Engineer: What surface does this minibinder cover on its target, an SRPBCC domain-containing protein from Actinomycetota?

The target sequence: MSHDVRVARLIDGSPEEVFHAFTTPGGQEALYGQQESGWVVRSQCELRVGGEWTVDFGPSRRELYRHRHVFQVIDRPRRILASTTETRLDGTTLRFESEFRFEARGKKTLMTMTQRGLLTAELREEHRRGVPNALARLDRHLRLSRSLTQAQHDPNPLSGRSWGPRRR

The starting binder: MTPEELAGMSAAEKRAIIERWEGLDLVLSIPQFEGFLSDPAALDEAFAGIDIDVVYDADAGTATVRFTRRQ

Folding the sequences together gives this model.
Amino acid sequence: MSHDVRVARLIDGSPEEVFHAFTTPGGQEALYGQQESGWVVRSQCELRVGGEWTVDFGPSRRELYRHRHVFQVIDRPRRILASTTETRLDGTTLRFESEFRFEARGKKTLMTMTQRGLLTAELREEHRRGVPNALARLDRHLRLSRSLTQAQHDPNPLSGRSWGPRRR
Amino acid sequence: MTPEELAGMSAAEKRAIIERWEGLDLVLSIPQFEGFLSDPAALDEAFAGIDIDVVYDADAGTATVRFTRRQ
Repeated sequence: MSHDVRVARLIDGSPEEVFHAFTTPGGQEALYGQQESGWVVRSQCELRVGGEWTVDFGPSRRELYRHRHVFQVIDRPRRILASTTETRLDGTTLRFESEFRFEARGKKTLMTMTQRGLLTAELREEHRRGVPNALARLDRHLRLSRSLTQAQHDPNPLSGRSWGPRRR
Repeated sequence: MTPEELAGMSAAEKRAIIERWEGLDLVLSIPQFEGFLSDPAALDEAFAGIDIDVVYDADAGTATVRFTRRQ
């Protein structure tokens, strides 16, 4: 019997805006980030079917989990399906399916993260506890990015500056 | 309340539920929750300044919904 996680958040943005945030380095760093001092996130993503999205994340450079997502379906801007391998701190691995949906609700998006095939109820609960905070961080990142874009388009002589991804 | 009755609620009626349940876990069936979200025009008004988080339980057929005021 598989133990699925399914968590959603109503995010302030269109499906295209939320999908874009999710698939770029800033949004991916927000998704896996924590406020804990010393927390590390390193994300590399090749967004194509058969491509890989790898994320190293954890409380220090010596205590890193890894997620390796291999994309199976990319239905922009509505849906991503991936096969995920999680490497845990003790070196053991878990495999599960990750699905991300982006469904329009008025001017907002209901973003749903589903994880299927977790082997135990304990693993399911562990993963379920982390996902709502991850979605909230993506939402805040998108709101902050929109505010910075608005400031860059104000009639200001410096409006030509571009925002680049963080170095990892 | 049925999924159809929730779908028929006005923005003001949905906002009243949101305010009553702010910061608390509201357990709905999955069809009830989908009804609550089904009118796009009402959603923008009803959910102004509100964050919504949902945890689904497929075995129970429920959505546990939490409304919080945006900081």

Analyst: It covers an exposed strand, Arg6 to Leu10, and a neighboring patch from Arg105 to Leu110, both mixing positive and nonpolar side chains. The binder's second strand pairs with that strand, while its third and fourth helices cover the patch. All structures and outcomes here are computed predictions, untested by experiment.

Engineer: Binder Pro40 grazes target Gly106, and binder Val54 pairs with target Ala8. True or false: Pro40 to Leu with Val54 to Phe weakens predicted binding.

Analyst: True. Leu40 grazes target Arg105 and Gly106, while Phe54 keeps its pairing and reaches target Leu110. The ring may fit awkwardly, but this mutant cannot separate the changes.

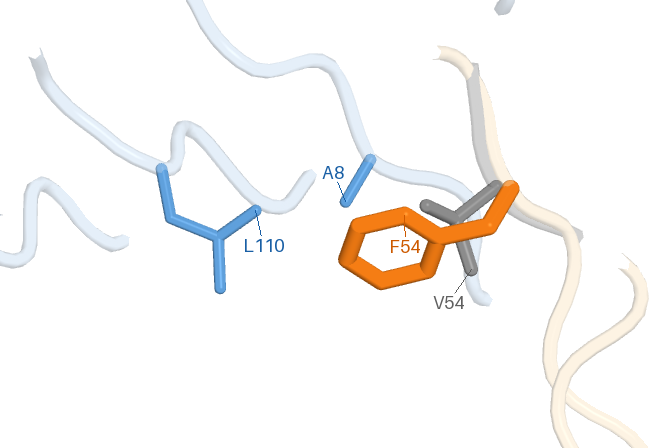
Val54 to Phe, with the old side chain gray, the new one orange, and target Ala8 and Leu110 blue. Throughout, dashed lines are the polar contacts of just the one model drawn; the text goes by what most predictions agree on, which may be fewer bonds.

Engineer: On the binder's strand, Asp53 forms a salt bridge with target Arg9, and Tyr56 pairs with target Arg6. Do Asp53 to Glu and Tyr56 to Ala push predicted affinity up or down?

Analyst: Far down. No reliable bound arrangement emerges. Lengthening the acid, removing the ring, or both could unsettle the pairing.

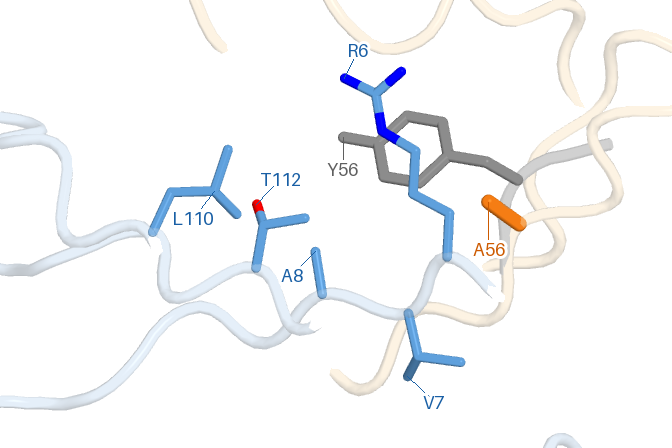
Tyr56 to Ala, with target Arg6, Ala8 and Leu110.

Engineer: Binder Ile52 shares a backbone hydrogen bond with target Leu10 and rests against it. Does Ile52 to His make a better or worse binder?

Analyst: A much worse one, in the prediction. It finds no convincing placement, perhaps because a polar ring suits that leucine poorly.

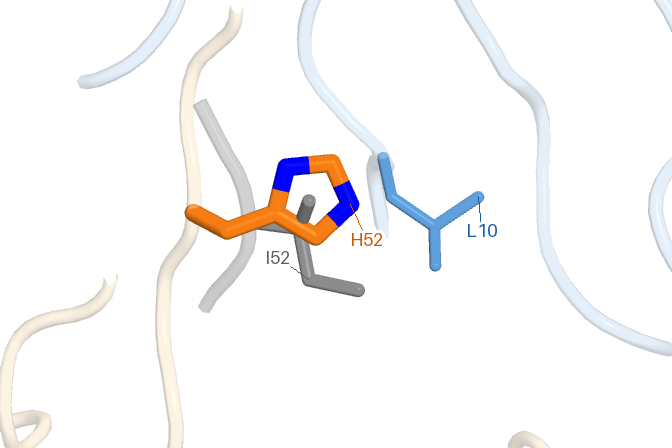
Ile52 to His, with target Leu10.

Engineer: True or false: Pro40 to Phe, where the binder's fourth helix skims target Gly106, weakens modelled binding.

Analyst: True. The binder sits differently, with Phe40 against target Glu125. The ring may be hard to accommodate by the original loop.

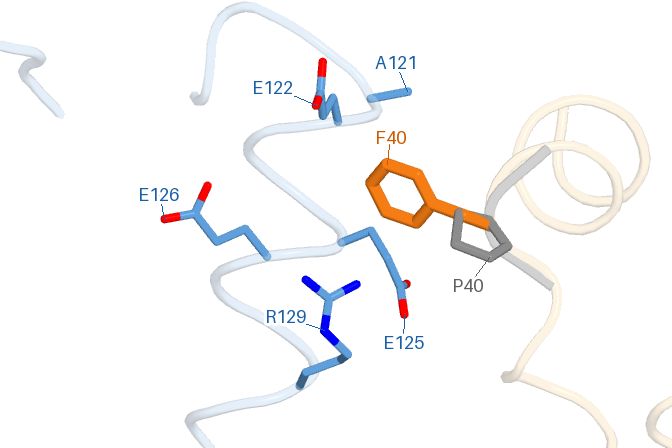
Pro40 to Phe, with the old binder overlaid on the new pose near target Glu122, Glu125 and Arg129.

Engineer: Binder Leu43 leans on target Arg105, and binder Tyr56 on target Arg6. Which way do Leu43 to Met and Tyr56 to Val move expected affinity?

Analyst: Down. Met43 adds target Leu10, Val56 keeps its pairing, and binder Phe33 meets target Leu110. Losing the ring may outweigh those gains, though either change could be responsible.

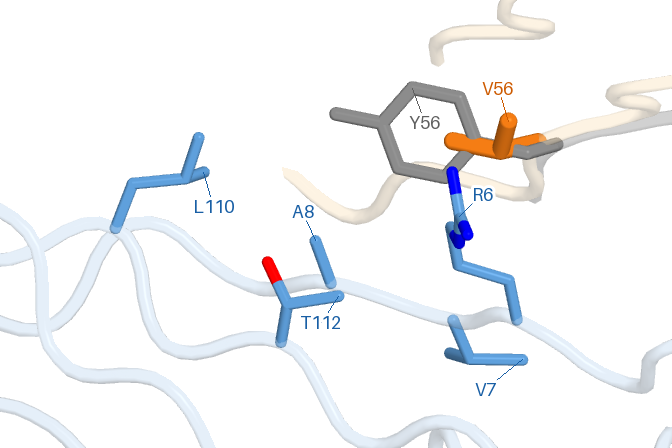
Tyr56 to Val, with target Arg6, Ala8 and Leu110.

Engineer: Binder Leu6, in the first helix, has no lasting target contact, while Ile52 pairs with target Leu10. Is binding better or worse with Leu6 to Met and Ile52 to Val?

Analyst: Better, as modelled, and both enter the best design so far. The contacts stay the same and offer no explanation. Smaller valine might fit more comfortably, but its effect is not isolated.

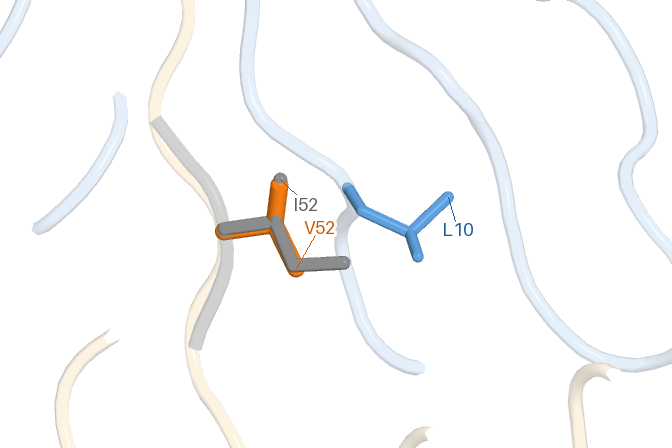
Ile52 to Val, with target Leu10.

Engineer: Binder Phe47, in the fourth helix, touches target Leu10, and Tyr56 lies against target Arg6. True or false: Phe47 to Tyr with Tyr56 to Glu weakens computed binding.

Analyst: True, and greatly. Both contacts persist, and Glu56 even forms a salt bridge with target Arg6. Burying a hydroxyl or losing a ring may cost more than the bridge returns.

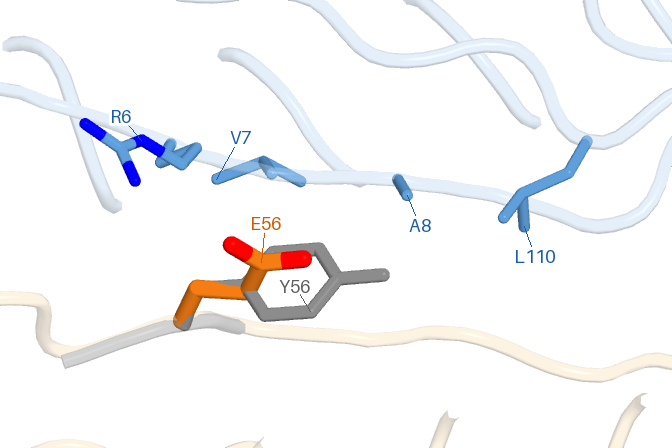
Tyr56 to Glu, with target Arg6, Ala8 and Leu110.

Engineer: The binder strand's Asp51 bridges to target Arg9 and Arg143, close to the target's negative Asp139. Does Asp51 to Trp raise or lower predicted affinity?

Analyst: It lowers it sharply. Trp51 still touches target Arg9 but loses both salt bridges, suggesting that charge matters more than bulk here.

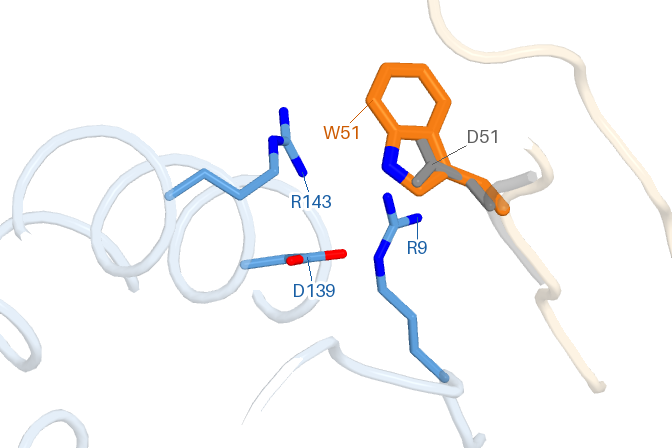
Asp51 to Trp, with target Arg9, Asp139 and Arg143.

Engineer: On the binder's helices, Leu37 touches target Arg105 and Asp44 touches target Lys107. Do Leu37 to Ala and Asp44 to Ala make a better or worse binder?

Analyst: A worse one, by prediction. It shifts position, with Ala37 brushing target Arg128 and Ala44 against target Ala121 and Glu122. The longer side chains may together help hold the helices in place.

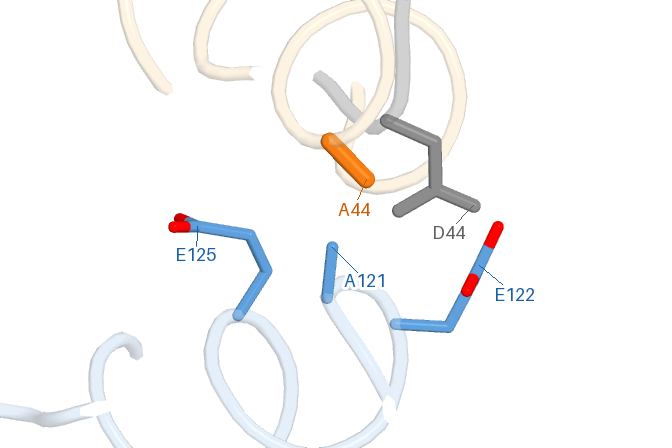
Asp44 to Ala, with the old binder overlaid on the new pose near target Ala121, Glu122 and Glu125.

Engineer: True or false: Tyr56 to Phe, where the binder pairs with target Arg6, weakens expected binding.

Analyst: False, it strengthens it, and the change is kept. Phe56 retains the pairing and adds target Ala8, while binder Phe33 meets target Leu110. Without its hydroxyl, the ring probably settles better against nonpolar surface.

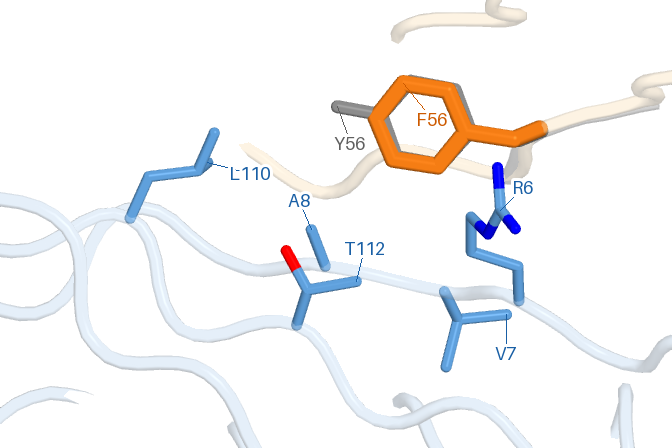
Tyr56 to Phe, with target Arg6, Ala8 and Leu110.

Engineer: Take that Phe33, reaching from the binder's third helix to target Leu110. Does Phe33 to Ile send modelled affinity up or down?

Analyst: Steeply down. Ile33 makes no stable contact, and binder Phe56 loses target Ala8, despite new hydrogen bonds elsewhere to target Arg105 and Lys107. Isoleucine seems to lack the ring's reach.

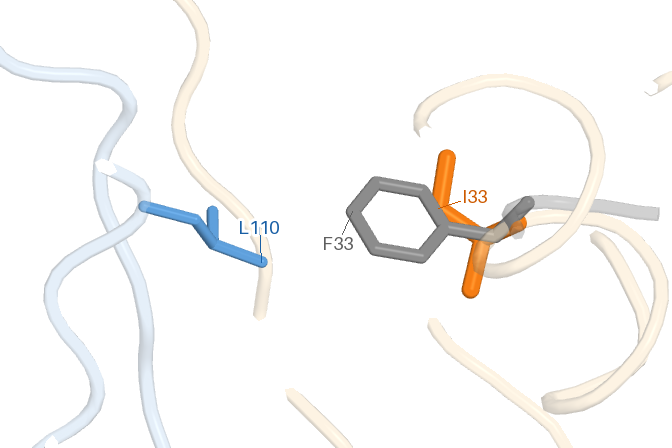
Phe33 to Ile, with target Leu110.

Engineer: Binder Pro40 brushes target Gly106, and binder Asp53 bridges to target Arg9. How do you assess Pro40 to Leu with Asp53 to Glu?

Analyst: Predicted binding is far worse, with no dependable placement. The bridge may require the shorter acid, although this pair alone cannot establish that.

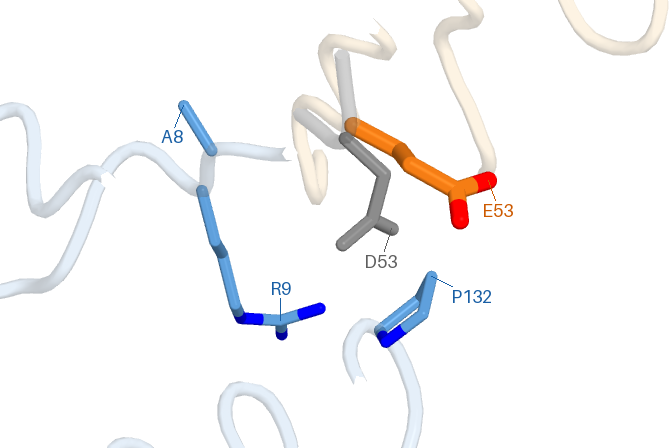
Asp53 to Glu, with the mutant overlaid on the earlier pose near target Ala8, Arg9 and Pro132.

Engineer: Ala58, in a binder loop, just reaches target Ser2. True or false: Ala58 to Asp weakens computed binding.

Analyst: False, it strengthens it, giving the best design so far. Asp58 forms a salt bridge with target Arg6, plausibly securing that end of the paired strands.

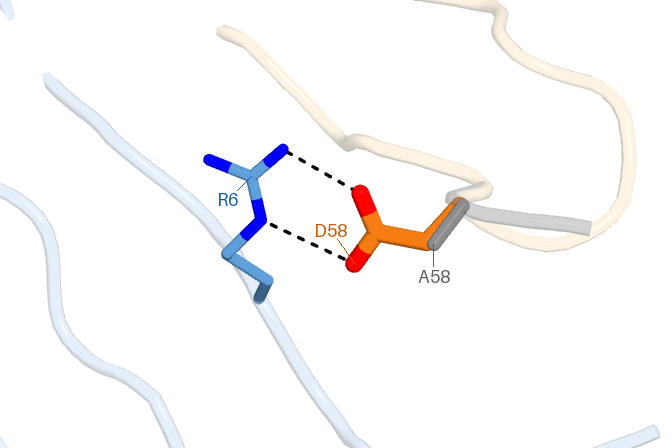
Ala58 to Asp, with target Arg6.

Engineer: Binder Leu43 rests on target Arg105. Does Leu43 to Glu push predicted affinity up or down?

Analyst: Neither, it seems, so leucine stays. Glu43 finds no steady partner and binder Val54 loses its packing against target Ala8. Binder Pro40 settles against target Arg105 and Gly106, perhaps compensating.

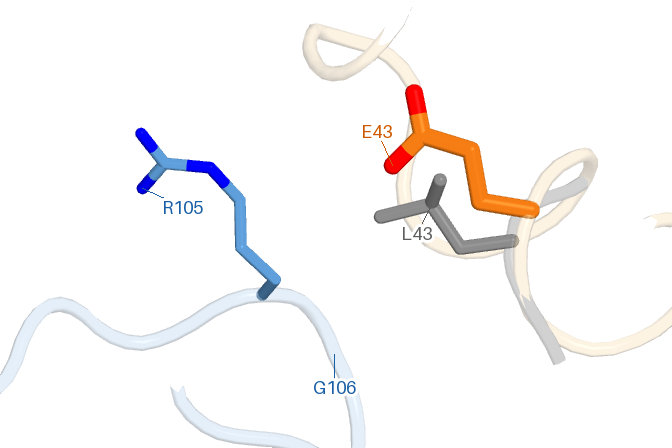
Leu43 to Glu, with target Arg105 and Gly106.

Engineer: Glu34, in the binder's third helix, forms a salt bridge with target Arg105. Is Glu34 to Lys better or worse?

Analyst: Much worse for modelled binding. Lys34 holds no contact, and binder Asp58 ends up near the target's like-charged Asp4, while Asp59 meets target Ser2. Reversing the charge likely turns attraction to the arginine into repulsion.

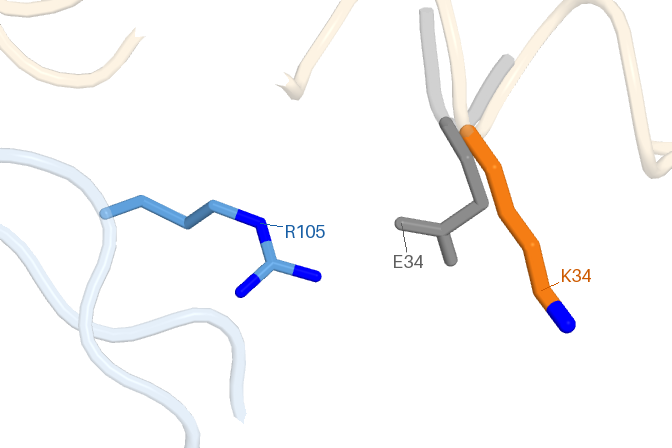
Glu34 to Lys, with target Arg105.

Engineer: True or false: Pro40 to Leu alone, where the binder grazes target Gly106, weakens expected binding.

Analyst: False; it barely shifts, and proline stays. Leu40 lies against target Arg105 and Gly106 without evident benefit. That points to Val54 to Phe and Asp53 to Glu as the liabilities in its earlier pairings, though the backgrounds differ.

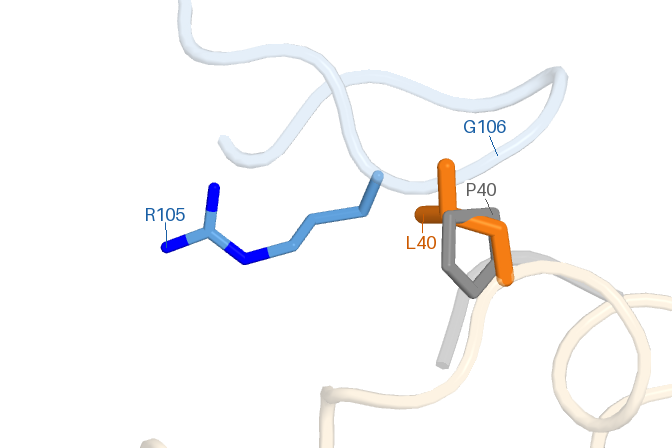
Pro40 to Leu, with target Arg105 and Gly106.

Engineer: Binder Glu34 and Asp58 bridge to target Arg105 and Arg6, respectively. Where do Glu34 to Gln and Asp58 to Leu take computed affinity?

Analyst: Down. Gln34 has no lasting partner, and Leu58 merely rests on target Arg6. The lost bridges probably explain it, in unknown proportions.

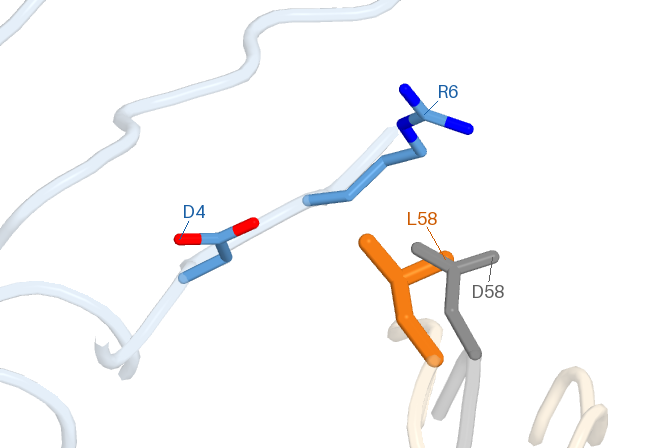
Asp58 to Leu, with target Asp4 and Arg6.

Engineer: Binder Phe47 touches target Leu10. Arg70, in a binder loop, lies against target Arg143 and near target Lys108, both also positive. Do Phe47 to Leu and Arg70 to Gln make a better or worse binder?

Analyst: A better one, by prediction, and both are kept. Leu47 meets target Lys108, Gln70 only skims the two positive residues, and binder Leu37 and Asp44 gain contact with target Arg105 and Gly106, respectively. Reduced repulsion, closer helix packing, or both may help.

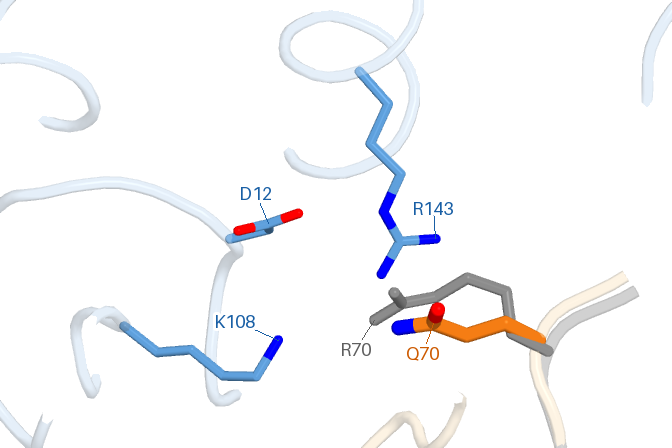
Arg70 to Gln, with target Asp12, Lys108 and Arg143.

Engineer: Which design is best overall?

Analyst: The one carrying Met6, Leu47, Val52, Phe56, Asp58 and Gln70. It is predicted to bind far better than the start, with a confidently modelled interface.

Its sequence: MTPEEMAGMSAAEKRAIIERWEGLDLVLSIPQFEGFLSDPAALDEALAGIDVDVVFDDDAGTATVRFTRQQ

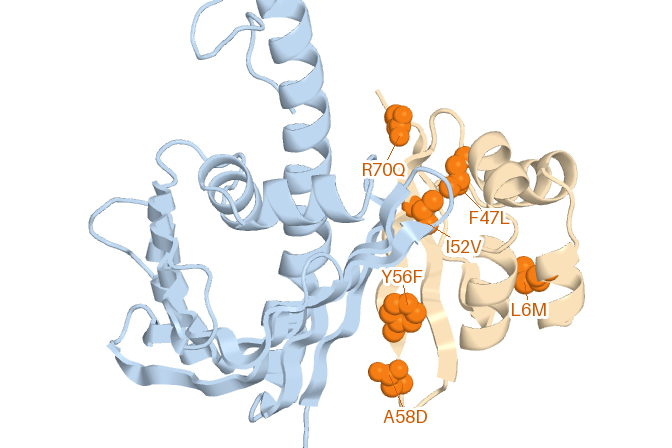
The final complex, with the target pale blue, the binder pale orange, and side chains that differ from the start as orange spheres.

Engineer: What does this target want from a binder?

Analyst: The predictions favor a strand whose Val52, Val54 and Phe56 pair with target Leu10, Ala8 and Arg6: two compact nonpolar side chains, then a plain aromatic ring. Another ring, binder Phe33, covers target Leu110, while binder Leu37, Asp44 and Leu47 sit along the target's Arg105 to Leu110 patch.

They also favor acids facing the target's arginines, with binder Glu34 at Arg105, Asp51 at Arg9 and Arg143, Asp53 at Arg9, and Asp58 at Arg6. Binder positions 40 and 43 tolerate some variation.

They disfavor removing or reversing those charges, isoleucine at binder position 33, phenylalanine at 40 and histidine at 52. Less certainly, since these come from paired changes, they argue against a longer acid at 53, a bulky ring at 54, losing the ring at 56 and a positive charge at 70.